The modelled site on the YqcC family protein, a gammaproteobacterial target, poses a mixed chemical problem. Its helices expose hydrophobic side chains (Trp50, Val54, Phe55, Met59, Ile62, Ile75) interspersed with charged Arg58 and Glu61. Beside them runs a proline-rich loop, Leu67 to Cys73, with Asp71 and Lys72 near its end. A binder has to cover the greasy surface without leaving charges and backbone polar groups unanswered.

The binder is a nanobody. In the starting model, its Phe54 and Leu102 lie on the helices, its Asp32 forms a salt bridge with target Arg58, and its Thr58, Tyr59 and Gly60 follow the loop. Structures and binding effects alike are computed, not measured: every effect reported here comes from scoring a modelled interface. Residues are numbered sequentially along each chain, not by an antibody scheme.

Target sequence: MRRGVRLGELLLDLEAALRKAALWESQPPDPQALASTEPFCIDTLDFCQWLQFVFLPRMHEILDAGLPLPDKCAIAEMAEVHFAAVATSCDSVMQVLRRIDAVVAEKPGFPVRR

Starting nanobody, the first template: QVQLVESGGGLVQAGDSLRLSCAASGLTGSIDAMGWFRQAPGREREFVASILFFNGGTYGTDSVKGRFAISRDNAKNTMYLQMNSLKPEDTAVYYCAAWLGLDVDSEPDYWGQGTQVTVSS

## Variant 1: Tyr59 to Phe, Asp103 to Tyr

In the template, the side chain of Tyr59 (CDR2) hydrogen-bonds to the backbone of target Pro68 and packs against Pro68, Leu69 and Pro70. Asp103 (CDR3) packs on target Leu67. Together the substitutions are predicted to weaken binding greatly, and the template stays. The variant's contacts cannot be placed reliably. Phe59 keeps an aromatic ring but offers no polar group to the loop, which may contribute; the share due to Tyr103 is unknown.

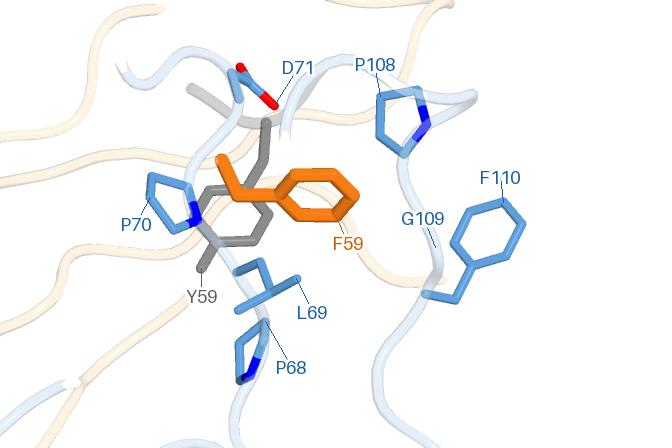
Tyr59 to Phe in the binder, near target Pro68, Leu69, Pro70 and Asp71; the old side chain is gray, the new one orange and the target's residues blue. Only one of the repeated predictions is pictured each time, with dashes for its possible hydrogen bonds; some don't hold up in repeat predictions, and the text doesn't count them.

## Variant 2: Tyr59 to Arg

The same tyrosine, with its hydrogen bond to Pro68 and its packing along the loop, is replaced alone. The substitution is predicted to strengthen binding, and Arg59 enters the template. Arg59 gives up the tyrosine's contacts and packs on target Asp71, while the binder's Val104 now packs on Pro68. Opposite charges at Arg59 and Asp71 probably help, although the model shows packing there rather than a defined salt bridge.

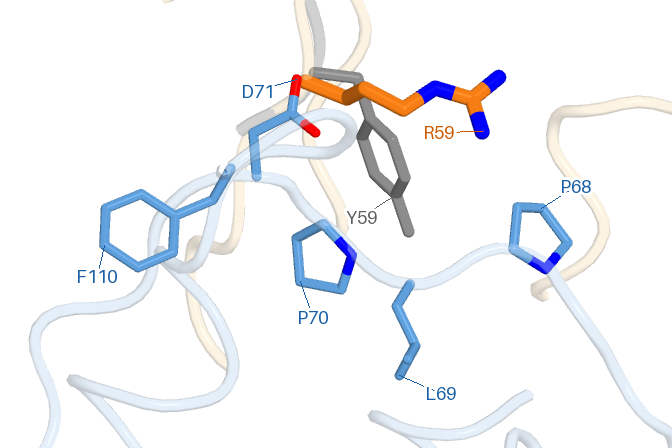
Tyr59 to Arg in the binder, beside target Pro68, Leu69, Pro70 and Asp71.

## Variant 3: Gly29 to Ser, Asn55 to Phe, Arg59 to Tyr

Gly29 (CDR1) has no steady target contact, Asn55 (CDR2) packs on target Phe55, and Arg59 packs on Asp71. The combination is predicted to be beneficial, so Ser29, Phe55 and Tyr59 all carry forward. Phe55 reaches Trp50, Phe55, Met59, Pro70 and Cys73 of the target; Ser29 only grazes Thr37. Tyr59 recovers its earlier loop contacts, and Val104 loses Pro68. The larger hydrophobic side chain at 55 is the likeliest source of the gain, but no substitution is isolated.

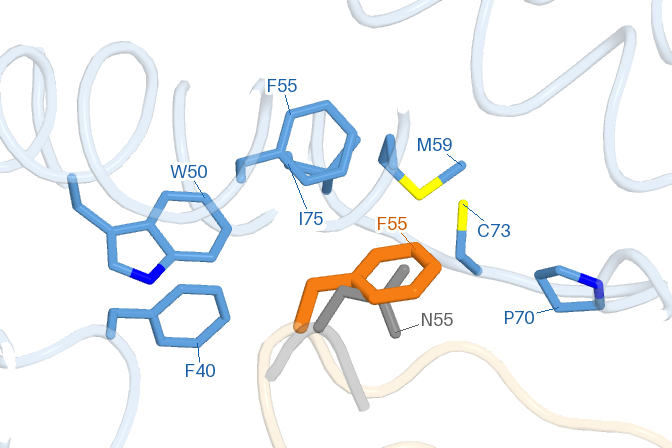
Asn55 to Phe in the binder, among target Trp50, Phe55, Met59, Pro70 and Cys73.

## Variant 4: Phe55 to Asp, Trp99 to Arg, Leu100 to Ala

Phe55 sits in the hydrophobic patch just described; Trp99 and Leu100 (both CDR3) make no steady target contact. Predicted affinity falls sharply, and the template is retained. The new side chains have no dependable placement. A negative charge among target Trp50, Phe55 and Met59 is a plausible cause, though the CDR3 substitutions may also matter.

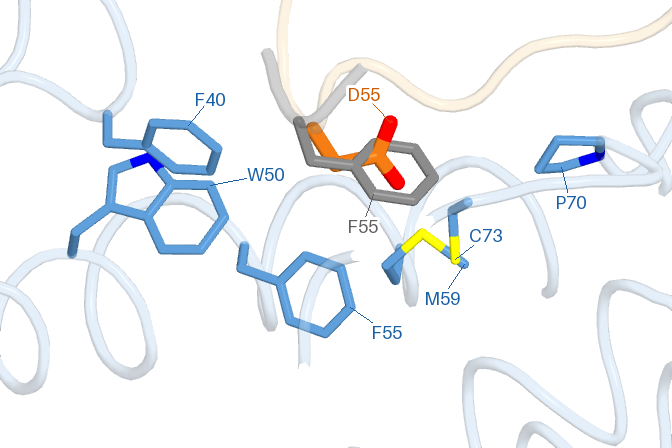
Phe55 to Asp in the binder, laid onto the earlier design's pose, near target Trp50, Phe55, Met59, Pro70 and Cys73.

## Variant 5: Leu52 to Met, Thr58 to Asn

Leu52 (CDR2) packs on target Pro70. Thr58 (CDR2) pairs with Asp71 and Lys72 through backbone-to-backbone hydrogen bonding. The pair is predicted to be strongly deleterious, leaving the template as it was. The modelled interface is too uncertain to show what replaces these contacts. Both substitutions are modest in size and character, so the contacts do not explain the drop.

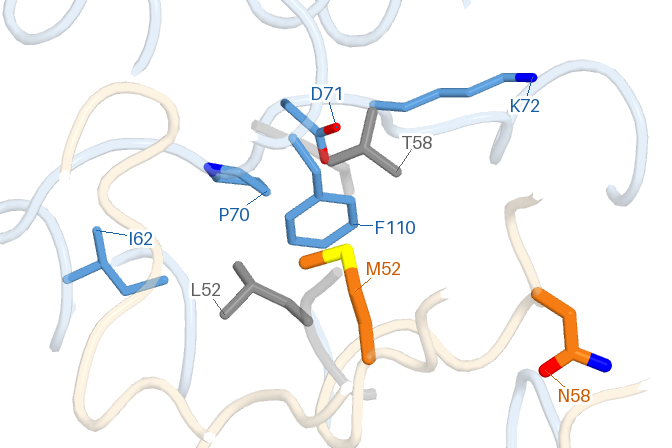
Leu52 to Met and Thr58 to Asn in the binder, near target Ile62, Pro70, Asp71 and Lys72.

## Variant 6: Phe55 to Asp, Tyr59 to Phe

Here the residue in the hydrophobic patch and the one bonded to the Pro68 backbone change together. Binding is predicted to weaken greatly, and neither substitution is kept. No trustworthy contacts emerge for either. The result is consistent with Asp55 placing a charge where the target is mostly nonpolar, but Phe59 may share responsibility.

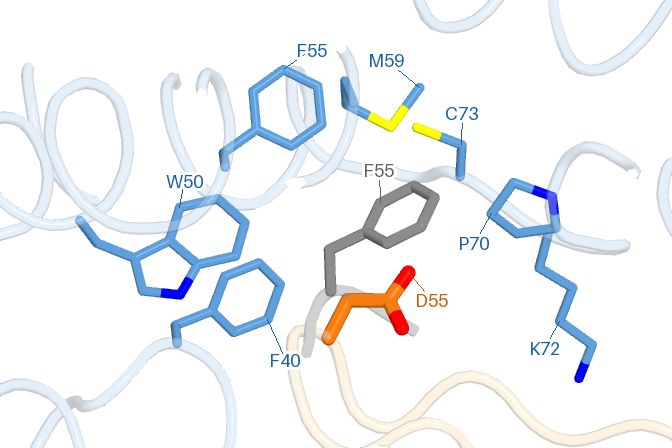
Phe55 to Asp in the binder, near target Trp50, Phe55, Met59, Pro70 and Cys73.

## Variant 7: Gly56 to Leu

Gly56 (CDR2) makes only slight contact with target Lys72. Changed alone to Leu, it is predicted to weaken binding, and Gly56 remains in the template. Leu56 packs on target Phe40. Elsewhere, the binder's Ser30 gains a side-chain hydrogen bond to the backbone of Ser36, its Arg72 packs on Pro39 and its Asn74 on Phe40. In exchange, Leu52 loses Pro70 and Phe55 loses Trp50. The bulk of leucine may disturb neighboring CDR2 contacts that matter more than the new ones.

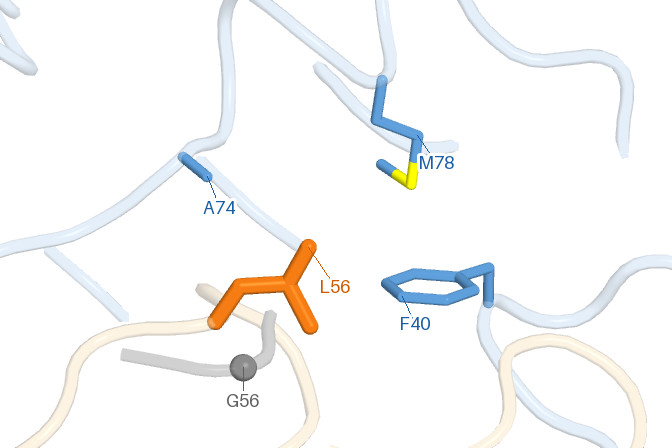
Gly56 to Leu in the binder, near target Phe40, Ala74 and Met78.

## Variant 8: Asp32 to Pro, Phe54 to Tyr, Tyr59 to Leu

Asp32 (CDR1) holds the salt bridge with target Arg58. Phe54 (CDR2) packs on Phe55, Arg58, Met59 and Ile62, and Tyr59 lines the loop. Predicted affinity falls by a large margin, so the template does not change. The replacement contacts remain unresolved. Proline cannot supply the negative charge that pairs with Arg58, a likely but not isolated part of the loss.

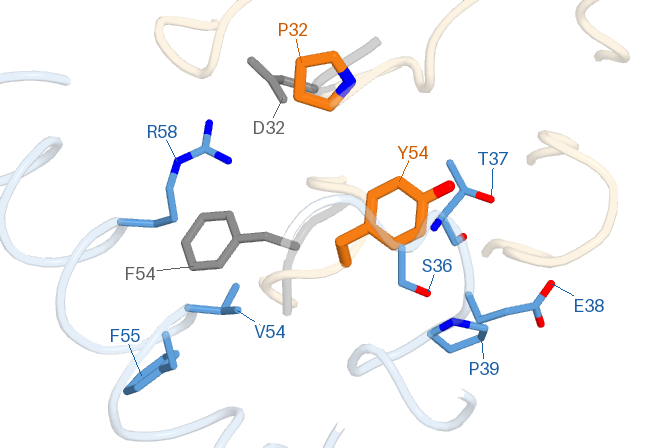
Asp32 to Pro and Phe54 to Tyr in the binder, laid onto the earlier design's pose, near target Thr37, Val54, Phe55 and Arg58.

## Variant 9: Asp103 to Asn

Asp103, packed on target Leu67, changes alone. The substitution is predicted to be neutral, and the template keeps Asp103. Asn103 maintains the Leu67 contact, while Leu52 loses its packing on Pro70. The two side chains are close in size, and Leu67 offers no charge for the aspartate to pair with, which may be why the exchange matters little.

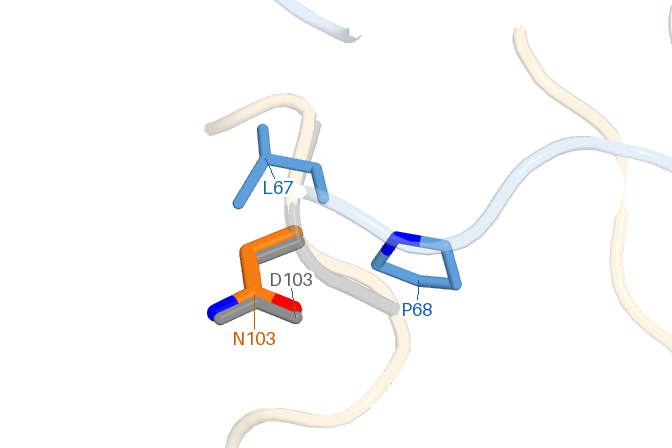
Asp103 to Asn in the binder, near target Leu67 and Pro68.

## Variant 10: Phe55 to Met, Val104 to Ile

Phe55 covers the hydrophobic patch, and Val104 (CDR3) makes a marginal contact with target Pro68. Binding is predicted to be essentially unchanged, and neither substitution is adopted. Met55 still packs on Trp50, Phe55, Pro70 and Cys73 but no longer on Met59; Ile104 packs more fully on Pro68. Methionine is also large and nonpolar, which probably lets it stand in for phenylalanine, though a small loss at one position could be masked by a gain at the other.

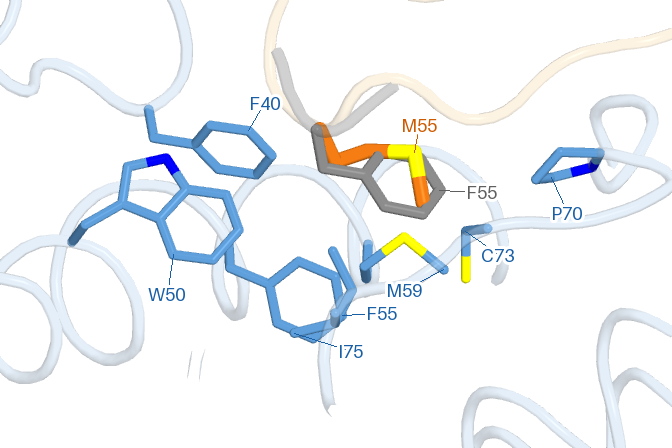
Phe55 to Met in the binder, near target Trp50, Phe55, Met59, Pro70 and Cys73.

## Variant 11: Thr58 to Arg, Tyr59 to Lys

Two neighbors along the loop change: Thr58, with its backbone pairing to Asp71 and Lys72, and Tyr59, with its contacts from Pro68 to Pro70. The pair is predicted to be strongly deleterious, and the template stands. Neither new side chain can be positioned with confidence. Adjacent positive charges close to target Lys72 could be unfavorable, but the separate effect of Lys59 is not shown.

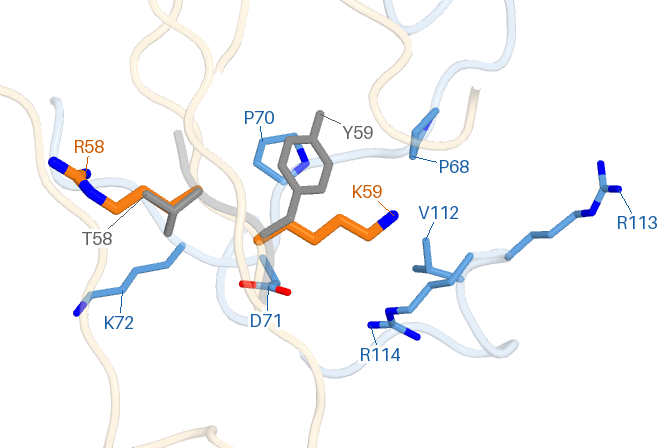
Thr58 to Arg and Tyr59 to Lys in the binder, laid onto the earlier design's pose, near target Pro68, Pro70, Asp71 and Lys72.

## Variant 12: Gly57 to Gln, Thr58 to Asn, Asp105 to Ala

Gly57 (CDR2) lightly touches target Pro70, Lys72 and Cys73; Thr58 makes its backbone pairing; Asp105 (CDR3) packs on Pro68. A large loss of binding is predicted, and all three original residues stay. The model does not settle on a clear interface. Gln57 adds bulk in a close-fitting stretch, a possible contributor among three inseparable changes.

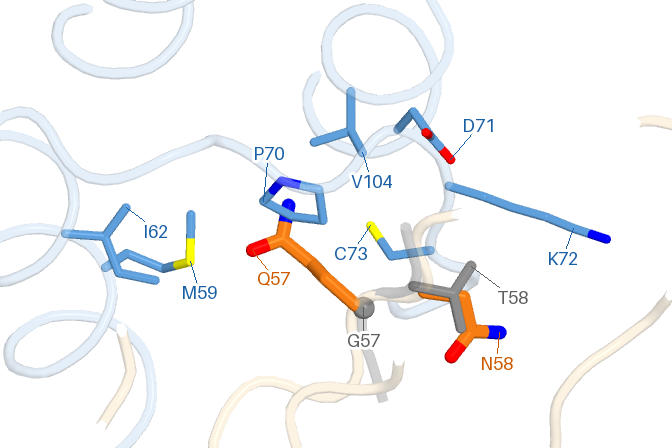
Gly57 to Gln and Thr58 to Asn in the binder, laid onto the earlier design's pose, near target Pro70, Asp71, Lys72 and Cys73.

## Variant 13: Tyr59 to Arg, Asp103 to Asn

Tyr59 again starts with its side-chain hydrogen bond to the Pro68 backbone, and Asp103 with its packing on Leu67. Together the substitutions are predicted to strengthen binding, and both join Ser29 and Phe55 in the template. Arg59 packs on Asp71, Asn103 stays on Leu67, and Val104 gains Pro68. Because Asn103 alone is predicted to be neutral in this same background, Arg59, with its charge complementary to Asp71, is the more likely contributor.

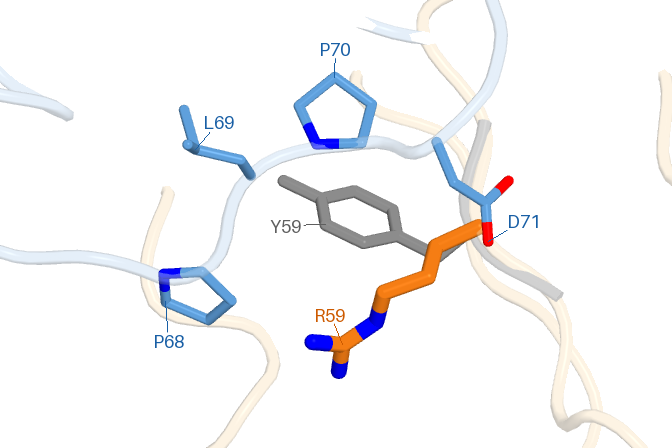
Tyr59 to Arg in the binder, near target Pro68, Leu69, Pro70 and Asp71.

## Variant 14: Phe55 to Asn, Arg59 to Tyr, Asn103 to Asp

In the new template, Phe55 packs on Trp50, Phe55, Met59, Pro70, Cys73 and Ile75, Arg59 on Asp71, and Asn103 on Leu67. Reverting all three is predicted to weaken binding greatly, so the template holds. Asn55 keeps only Phe55 and Ile75. Tyr59 regains its loop contacts, Asp103 stays on Leu67, and Val104 loses Pro68. The smaller, polar Asn55 probably accounts for much of the loss, with Tyr59 possibly adding to it.

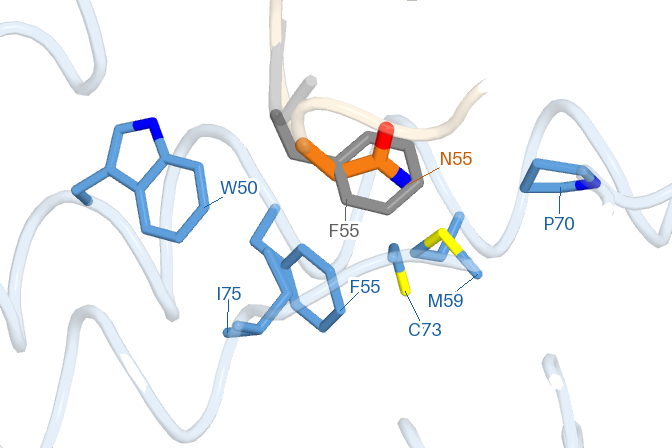
Phe55 to Asn in the binder, near target Trp50, Phe55, Met59, Pro70, Cys73 and Ile75.

## Variant 15: Asp32 to Glu, Phe55 to Thr, Leu102 to Phe

Asp32 bridges to Arg58, Phe55 fills the hydrophobic patch, and Leu102 (CDR3) packs on Arg58, Glu61 and Ile62. Predicted affinity drops steeply; the template is unaltered. The new contacts are not reliably defined. Thr55 is smaller and more polar than phenylalanine, a reasonable partial explanation, but the effects of Glu32 and Phe102 cannot be separated.

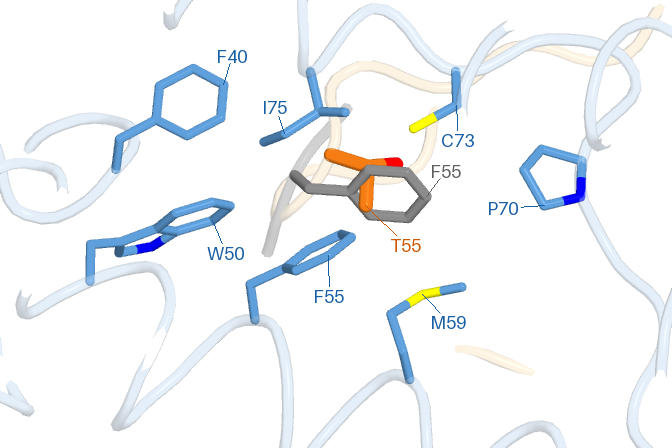
Phe55 to Thr in the binder, near target Trp50, Phe55, Met59, Pro70, Cys73 and Ile75.

## Variant 16: Phe55 to Asn, Arg59 to Tyr, Asp105 to Glu

Phe55 and Arg59 hold the contacts described above, and Asp105 packs on Pro68. The combination is predicted to be strongly deleterious, and none of it is retained. Asn55 now packs only on target Phe55, Tyr59 returns to the loop, Glu105 stays on Pro68, and Val104 loses that proline. The reduced hydrophobic contact at 55 again offers a likely, though not exclusive, reason.

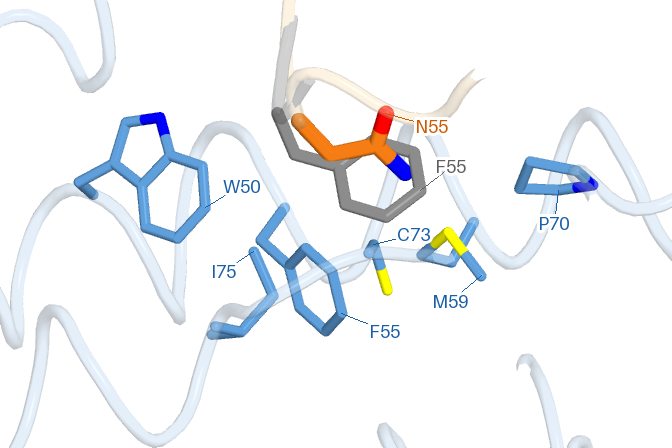
Phe55 to Asn in the binder, near target Trp50, Phe55, Met59, Pro70, Cys73 and Ile75.

## Variant 17: Phe55 to Ser, Arg59 to Gly

The last variant replaces the hydrophobic side chain at 55 and the positive one at 59, which packs on Asp71. Binding is predicted to be much weaker, and the template remains unchanged. The resulting interface is not modelled with confidence. Ser55 offers little nonpolar surface and Gly59 carries no charge, so both losses may contribute.

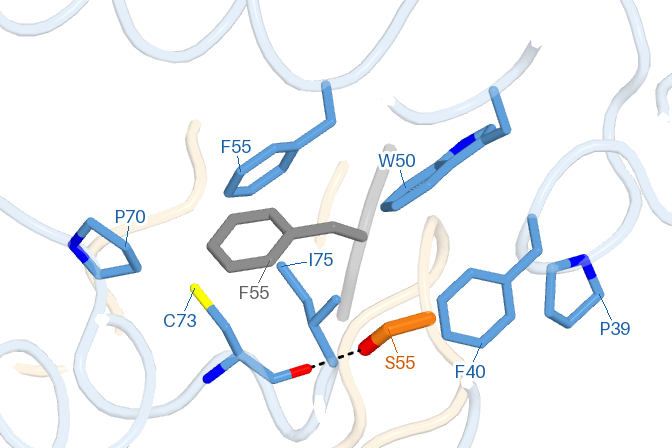
Phe55 to Ser in the binder, near target Trp50, Phe55, Pro70, Cys73 and Ile75.

## The final design

The best design is the template set by Variant 13. It differs from the start by Gly29 to Ser, Asn55 to Phe, Tyr59 to Arg and Asp103 to Asn, and is predicted to bind much more strongly. Confidence in its modelled interface is moderate.

Final nanobody: QVQLVESGGGLVQAGDSLRLSCAASGLTSSIDAMGWFRQAPGREREFVASILFFFGGTRGTDSVKGRFAISRDNAKNTMYLQMNSLKPEDTAVYYCAAWLGLNVDSEPDYWGQGTQVTVSS

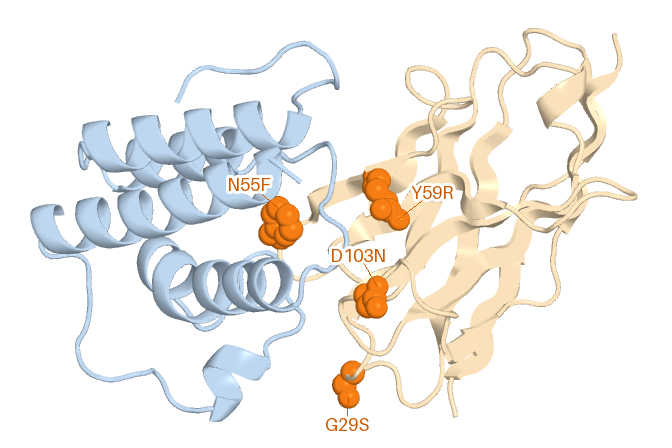
The whole final complex, with the target in pale blue, the binder in pale orange and the side chains that differ from the start as orange spheres.

## What this target wants from a binder

The predictions favor a large, nonpolar side chain at position 55, facing target Trp50, Phe55, Met59, Pro70, Cys73 and Ile75. Phe serves there, and Met appears tolerated when paired with Ile104. Asp, Asn, Ser and Thr occur only in variants with large predicted losses, always alongside other changes, so small or polar residues are best avoided.

At 59, Arg near Asp71 is preferred to Tyr: it is beneficial alone and again with the otherwise neutral Asn103. Phe, Leu, Gly and Lys appear only in losing combinations; Lys came with Arg58, so its own effect is unresolved. Gly56 should stay small, since Leu alone is predicted to weaken binding. Position 103 accepts Asp or Asn against Leu67.

Other advice is more tentative. Asp32 is worth keeping for its salt bridge with target Arg58, as are Phe54 and Leu102 for their packing on the helices. Thr58 and Gly60 support backbone hydrogen bonding to the loop, and every variant that changes Thr58 is predicted to fare much worse, though never with that change alone. Leu52, Gly57 and Asp105 are likewise untested in isolation, and the contribution of Ser29 remains unknown.